Q: The target is an HMA domain-containing protein from Mycobacteriales: MLPGTSHLHTLWGYGTYGLMRTTTVTVTGMSCGHCATSVREEITEIPGVRSVDVDLASGSVTIDSDSVLEAAAIKTAVKDAGYQLAS

The starting binder is a nanobody, numbered sequentially rather than by an antibody scheme: DVQLVESGGGLVQPGGSLRLSCAYSGSIHRIRTIDWYRQAPGKERELVAGITIHYAGGADSTNYADSVKGRFTISRDSAKNTVYLQMNSLKPEDTAVYYCNAKTRRAGREYNYWGQGTQVTVSS

Folding the sequences together gives this model.
């Protein structure tokens, strides 16, 4: 991970870099907008999460946070919403 | 819901060491703090050490009762979902049942969960 550009000082990928972190996971079983809302709400409860974007078509969930999120916290949030992380 | 299981208690001589474990499970993303309390016979339960969990990187925040500072260390292994209490330079006064407590938050409300406790006995 190399720092190098001011406009890219935002987070990208896994790991801590700069002031914000973007984590992308895939959630299986989401087939409707209500499903997406449930996942967003549970993940937002994790301390440090700033925003959650859910793409129903792919099952992709993009999470912006203050720094690296623990995988176990994401997993239990998705489970409490009623779904499962893709392996 | 959150479940807590303590382990690692036992009998030890003064000056000895023990490491307690608190394994947490369930809706762990809701946990804000994990604290160790202890209760000696005939006494009220008292806070020993606590850890505030920061899921967004960095070191967790810790705090200690004055009576254990410099002797006890609280830590967390996030990969194992376990909080440890390393107890060094143990004294007979440390004899107690040690309890793990988790404080969670859901929809603005705070909840407390307790383990069953583990006995620590410091005696020659």
């Amino acid at each position: 991970m190399l720092p190098g550009t001011s406009h890219l000082h935002t987070l990208w990928g896994y790991g801590t870099y700069g002031l914000m972190r973007t984590t992308t996971v895939t959630v299986t079983g989401m087939s409707c907008g209500h499903c997406a809302t449930s996942v967003r709400e549970e993940i937002t409860e994790i301390p440090g999460v700033r925003s959650v974007d859910v793409d129903l078509a792919s099952g992709s969930v993009t999470i912006d946070s203050d720094s690296v999120l623990e995988a176990a916290a994401i997993k239990t949030a998705v489970k409490d919403a009623g779904y499962q992380l893709a392996s | 819901d959150v479940q807590l299981v303590e382990s690692g208690g036992g009998l030890v001589q003064p000056g000895g060491s023990l490491r307690l474990s608190c394994a947490y499970s369930g809706s762990i993303h809701r946990i804000r703090t994990i604290d160790w309390y202890r209760q000696a016979p005939g006494k009220e339960r008292e806070l020993v050490a606590g850890i505030t969990i920061h899921y967004a990187g960095g070191a967790d925040s810790t705090n200690y009762a004055d009576s254990v500072k410099g002797r006890f260390t609280i830590s967390r292994d996030s990969a194992k979902n376990t909080v440890y209490l390393q107890m060094n330079s143990l004294k007979p006064e440390d004899t107690a049942v040690y309890y793990c407590n988790a404080k969670t938050r859901r929809a603005g409300r705070e909840y407390n969960y307790w383990g069953q406790g583990t006995q620590v006995t410091v005696s020659s």

What is the site like?

A: It spans the target's helical residues E42, E45, A72, A73, T76, A77 and D80, and loop residues I46, P47 and S67 through E70. Every structure and outcome here comes from computation, not an assay. Each mutant is compared with the parent, the best design so far.

Q: The starting nanobody has no reliable pose, so its contacts are unknown. Quick check on G26N/R30Y in CDR1: gain, loss, or wash?

A: A predicted loss. The mutant has no settled pose either, so contacts can't explain it.

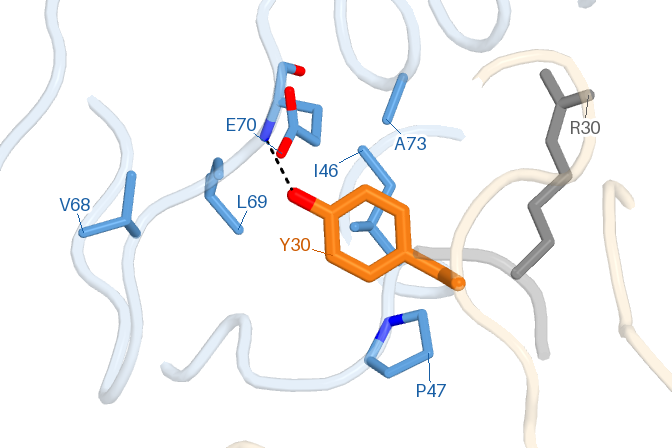
R30Y is shown near target I46, P47 and E70, with the old side chain gray, the new one orange and target residues blue. In every panel, a dashed line is a polar contact in that particular model; a bond that most other predictions lack is treated as absent in the text.

Q: Does I28Y/A56G, in CDR1 and CDR2, enhance binding?

A: No, it reduces predicted binding, and the placement stays uncertain.

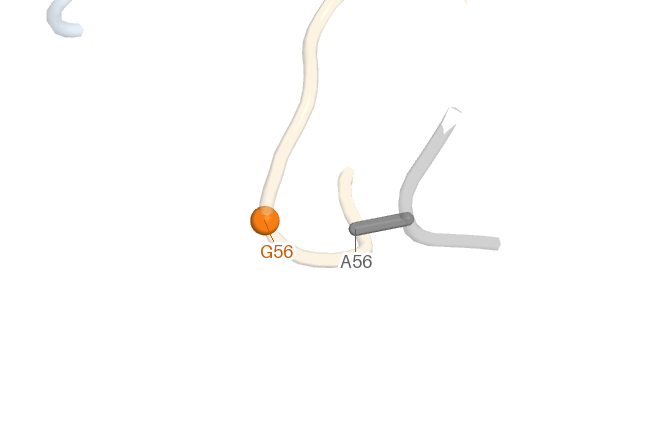
A56G is shown with no target residue close enough to draw.

Q: Would you keep R30D/Y55S, in the same two loops, or drop it?

A: Drop it; modelled binding suffers, again with no dependable interface to interpret.

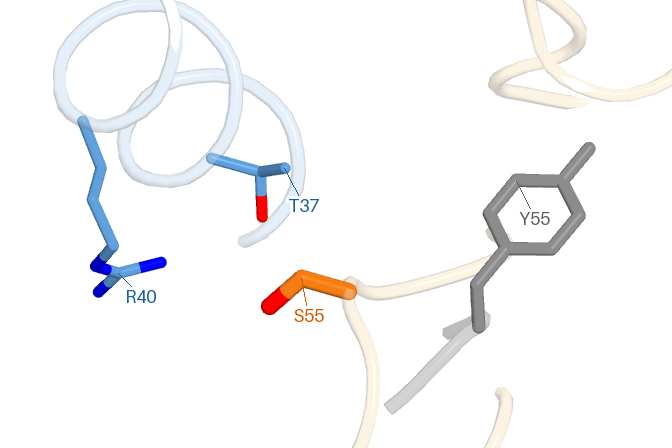
Y55S is shown with target T37 and R40.

Q: True or false: Y55I/A107K, in CDR2 and CDR3, would cost some binding.

A: False; it gains predicted binding and becomes the parent. A pose emerges in which binder K107 has a backbone hydrogen bond to target E45, while binder I55 makes no lasting contact. Added positive charge may suit this acidic site, but neither substitution is tested alone.

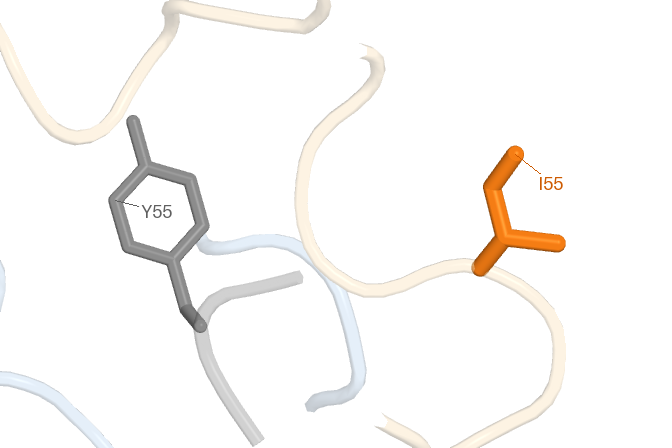
Y55I is shown with no target residue within drawing range.

Q: Binder H29 hydrogen-bonds to target E42, T76 and the A77 backbone, and lies against I46, A73 and D80. Binder G57 grazes target D66. Is H29F/G57I a gain, loss, or wash?

A: A large predicted loss, leaving no reliable pose. Phenylalanine gives up histidine's side-chain hydrogen bonds and isoleucine restricts the backbone, but whether either matters here is unclear.

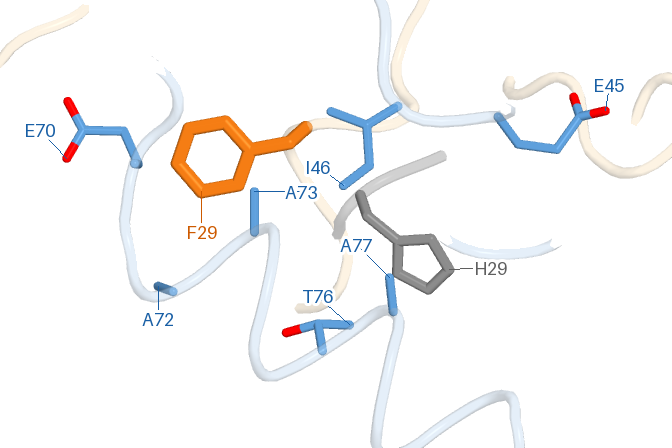
H29F is shown with target I46, A73, T76 and A77.

Q: Binder H29 still has those contacts, and I55 has no steady partner. Does H29F/I55W enhance binding?

A: Yes, predicted binding rises greatly, and this is the new parent. Binder F29 nestles against target E42, E45, I46, A73, T76, A77 and D80, keeping a backbone hydrogen bond to T76. Binder W55 rests on target I46, P47, E70 and A73, and pairs backbones with E70.

Binder A56 gains backbone bonds to target P47 and D66. Some contacts go, including binder R106's salt bridge to target E42. The two rings plausibly cover nonpolar surface. Since H29F also appears in the previous mutant, its success seems to depend on the accompanying CDR2 residues.

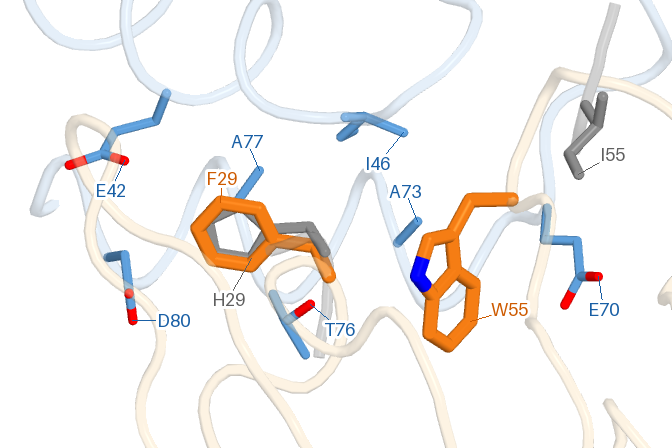
H29F/I55W is shown with target E42, I46, E70, A73 and T76.

Q: Binder I28 leans on target A72 and T76, while binder G57 brushes target P47, G48, D66 and S67. Keep I28S/G57L or drop it?

A: Drop it; expected binding suffers badly and the pose becomes uncertain. Serine may sacrifice nonpolar contact with the helix, though leucine could also contribute.

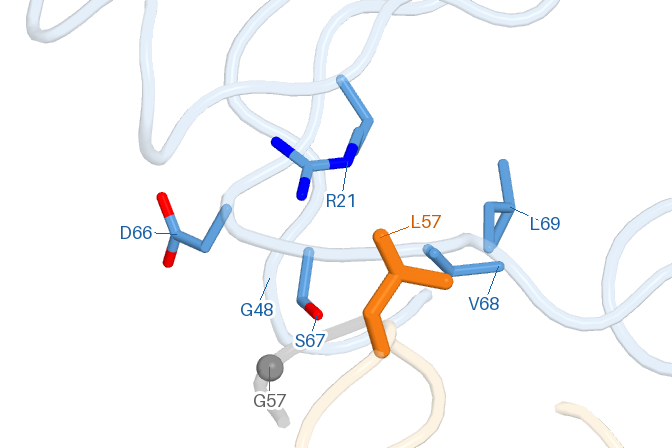
G57L is shown with target G48, D66, S67 and V68.

Q: Binder S27 hydrogen-bonds to target D80, and binder W55 covers target I46, P47, E70 and A73. True or false: S27K/W55M would cost binding.

A: True, much of the predicted binding is lost, along with a clear pose. Lysine may be too long to replace serine's bond, and methionine lacks tryptophan's broad, flat face.

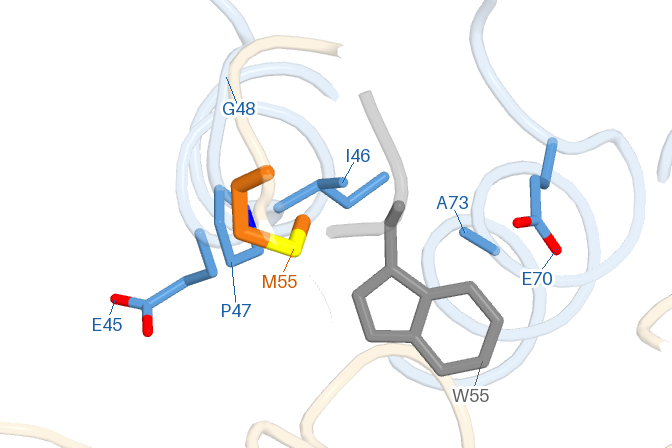
W55M is shown with target I46, P47, E70 and A73.

Q: Binder R32 hydrogen-bonds to the target's E45 backbone and lies against P47; binder G57 makes only glancing contact. R32N/G57N: gain, loss, or wash?

A: A heavy computed loss, with no trustworthy placement. Asparagine probably can't match arginine's reach, although replacing the glycine may matter too.

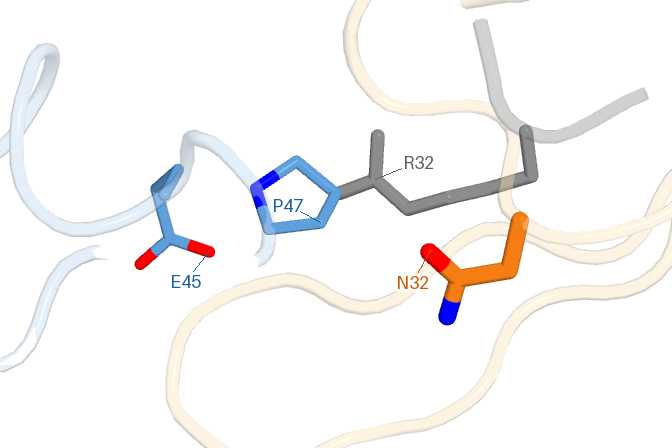
R32N is shown with target E45 and P47.

Q: Starting from those same contacts, does R32M/G57L enhance binding?

A: No, it sharply reduces modelled binding, and the pose is unresolved. Methionine keeps much of arginine's length but lacks its hydrogen-bond donors. That is only a possible cause, since G57L also appears in another losing pair.

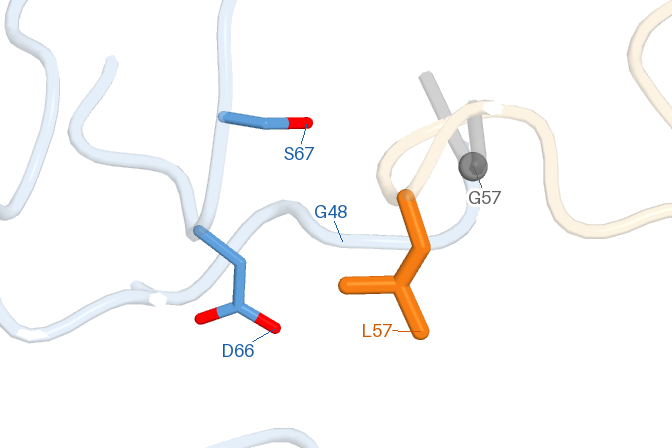
G57L is shown with target G48, D66 and S67.

Q: Binder G26 skims target T76. Binder A56 makes backbone-to-backbone bonds with target P47, D66 and S67, and sits against G48 and L69. Would you keep G26Y/A56Q or drop it?

A: Drop it; predicted binding falls steeply, with no convincing pose. Larger side chains may not fit where these small residues approach the target.

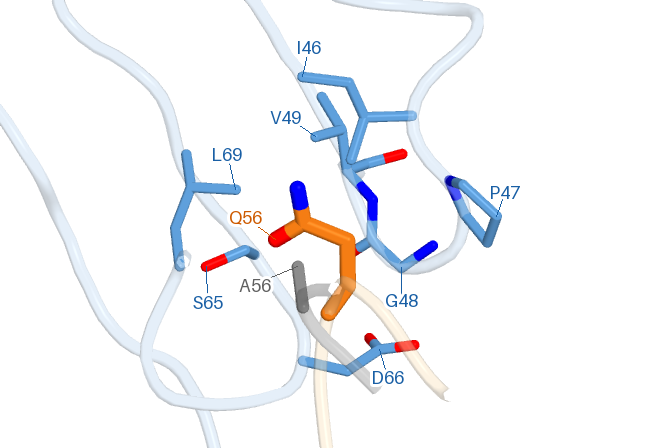
A56Q is shown with target P47, G48, D66 and L69.

Q: Binder G57 still only brushes the target's loops, and R109 in CDR3 has no stable contact. True or false: G57I/R109E would cost binding.

A: False; it gains computed binding and becomes the parent. Binder I57 pairs backbones with target V68 and presses against V68 and E70, while binder E109 finds no steady partner. Binder S78 gains a hydrogen bond to target E70. In exchange, binder W55 leaves target I46 and P47, and binder I28 leaves target A72.

Isoleucine's branched side chain favors an extended backbone, which may suit the new pairing, but an indirect effect of R109E remains possible. G57I loses earlier alongside F29 when W55 and E109 are absent, so context appears to matter.

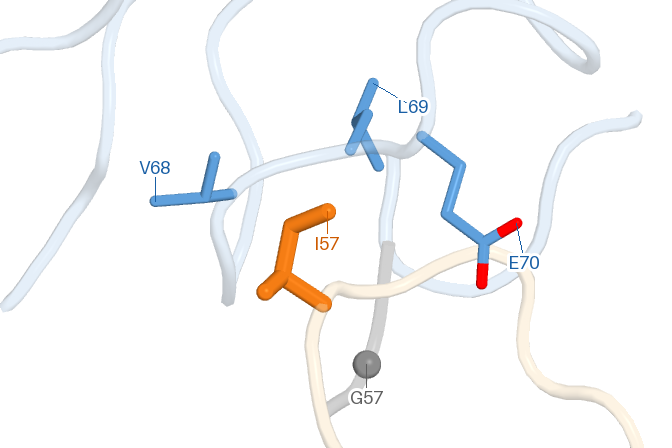
G57I is shown with target V68, L69 and E70.

Q: Binder I28 now touches target T76, and binder F29 sits between the target helices, around I46, A73 and A77. Quick check on I28L/F29L: gain, loss, or wash?

A: A large predicted loss, without a dependable pose. Both positions stay hydrophobic, which suggests that shape matters, whether the ring's breadth or isoleucine's branching.

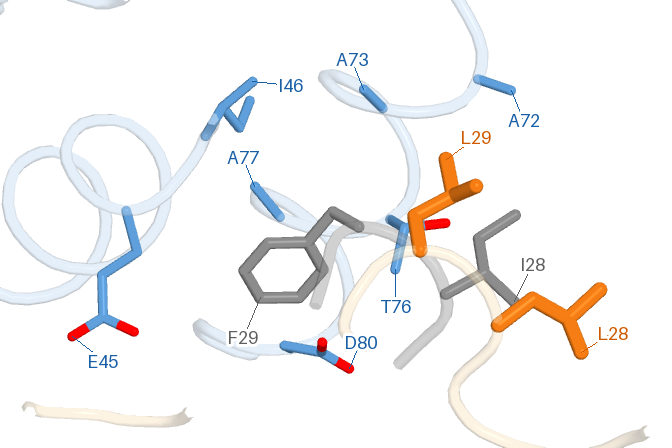
I28L/F29L is shown with target I46, A72, A73, T76 and A77.

Q: Beside binder F29 in that patch, R30 forms salt bridges with target E42 and D80. Does F29K/R30Y enhance binding?

A: No, expected binding drops greatly and no clear pose remains. Lysine would put a charge against partly nonpolar surface, and tyrosine can't form arginine's salt bridges. Either could be responsible.

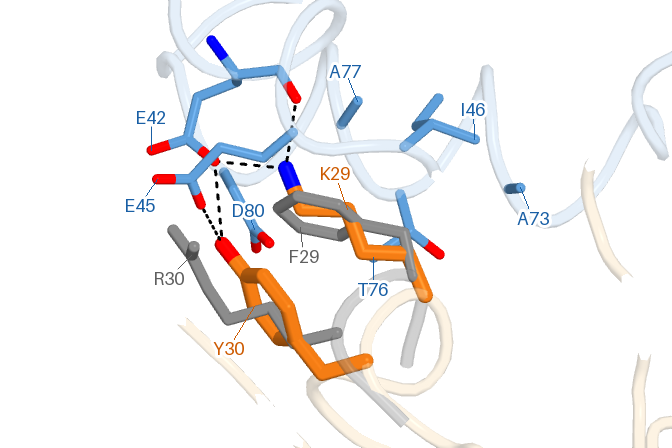
F29K/R30Y is shown with target E42, I46, A77 and D80.

Q: Binder A56 now only grazes target S67 through E70, while binder I57 holds target V68 and E70. Keep A56N/I57N or drop it?

A: Drop it; modelled binding suffers severely and the placement is uncertain. Asparagine may crowd position 56 or replace isoleucine's nonpolar contact poorly.

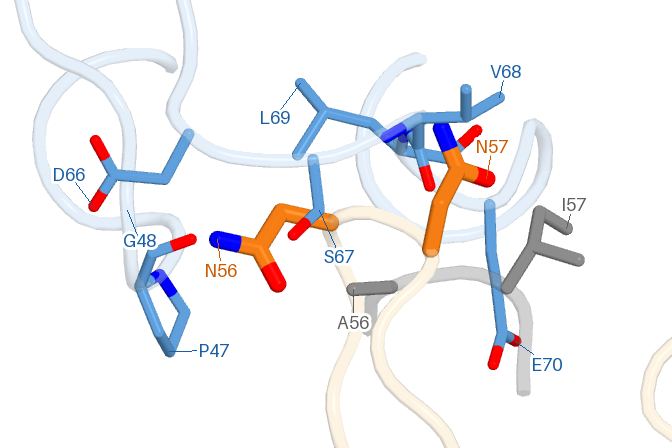
A56N/I57N is shown with target S67, V68, L69 and E70.

Q: Binder G26 still skims target T76, and binder R32 still reaches target E45 and P47. True or false: G26D/R32V would cost binding.

A: True, predicted binding is far weaker, with no settled pose. Valine can't supply arginine's side-chain hydrogen bond, and aspartate may be repelled by the acidic surface.

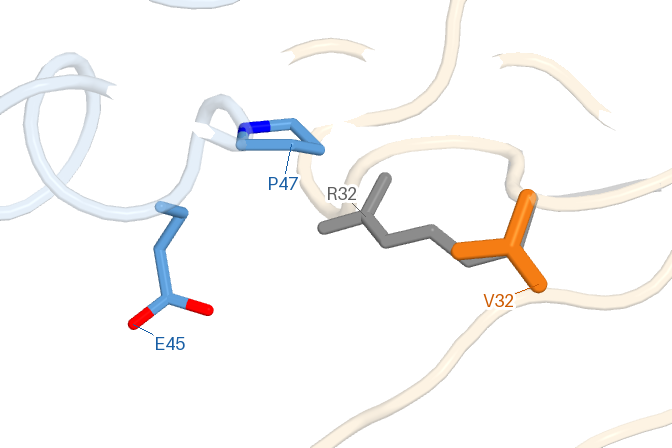
R32V is shown with target E45 and P47.

Q: Which design comes out best overall?

A: The one carrying H29F/Y55W/G57I/A107K/R109E, with position 55 passing through isoleucine on the way. Its interface is confidently modelled, and its predicted binding is far better than the start's.

Its sequence is: DVQLVESGGGLVQPGGSLRLSCAYSGSIFRIRTIDWYRQAPGKERELVAGITIHWAIGADSTNYADSVKGRFTISRDSAKNTVYLQMNSLKPEDTAVYYCNAKTRRKGEEYNYWGQGTQVTVSS

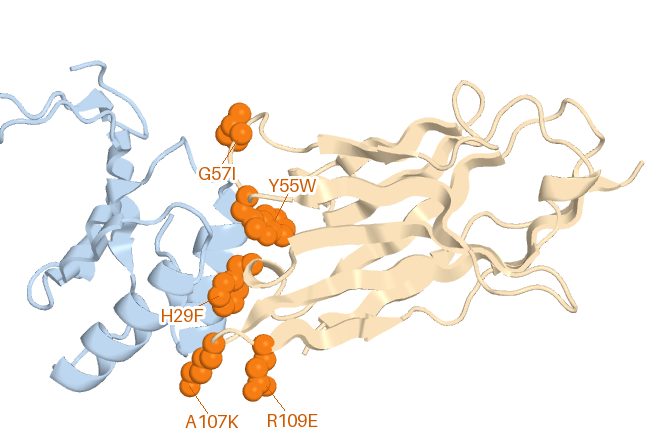
The final complex is shown with the target pale blue, the binder pale orange and side chains that differ from the start as orange spheres.

Q: What does this target want from a binder?

A: The predictions favor nonpolar contact bordered by partners for the target's acids. In CDR1, that means aromatic F29 between the helices and branched I28 on target T76. Around them, binder S27 hydrogen-bonds to target D80, binder R30 bridges target E42 and D80, and binder R32 reaches the target's E45 backbone.

In CDR2, they favor a large aromatic at 55, a small residue at 56 and isoleucine at 57, with backbone bonds to target V68 and E70. The binder's framework also engages target E70, through a salt bridge from R76 and a hydrogen bond from S78, although binder D60 puts a like charge nearby.

They disfavor pairs of substitutions that remove either aromatic ring, replace the CDR1 arginines, or enlarge binder positions 26 or 56. Because every mutant changes two residues, these individual preferences are inferences, and a substitution that fails in one combination can succeed in another.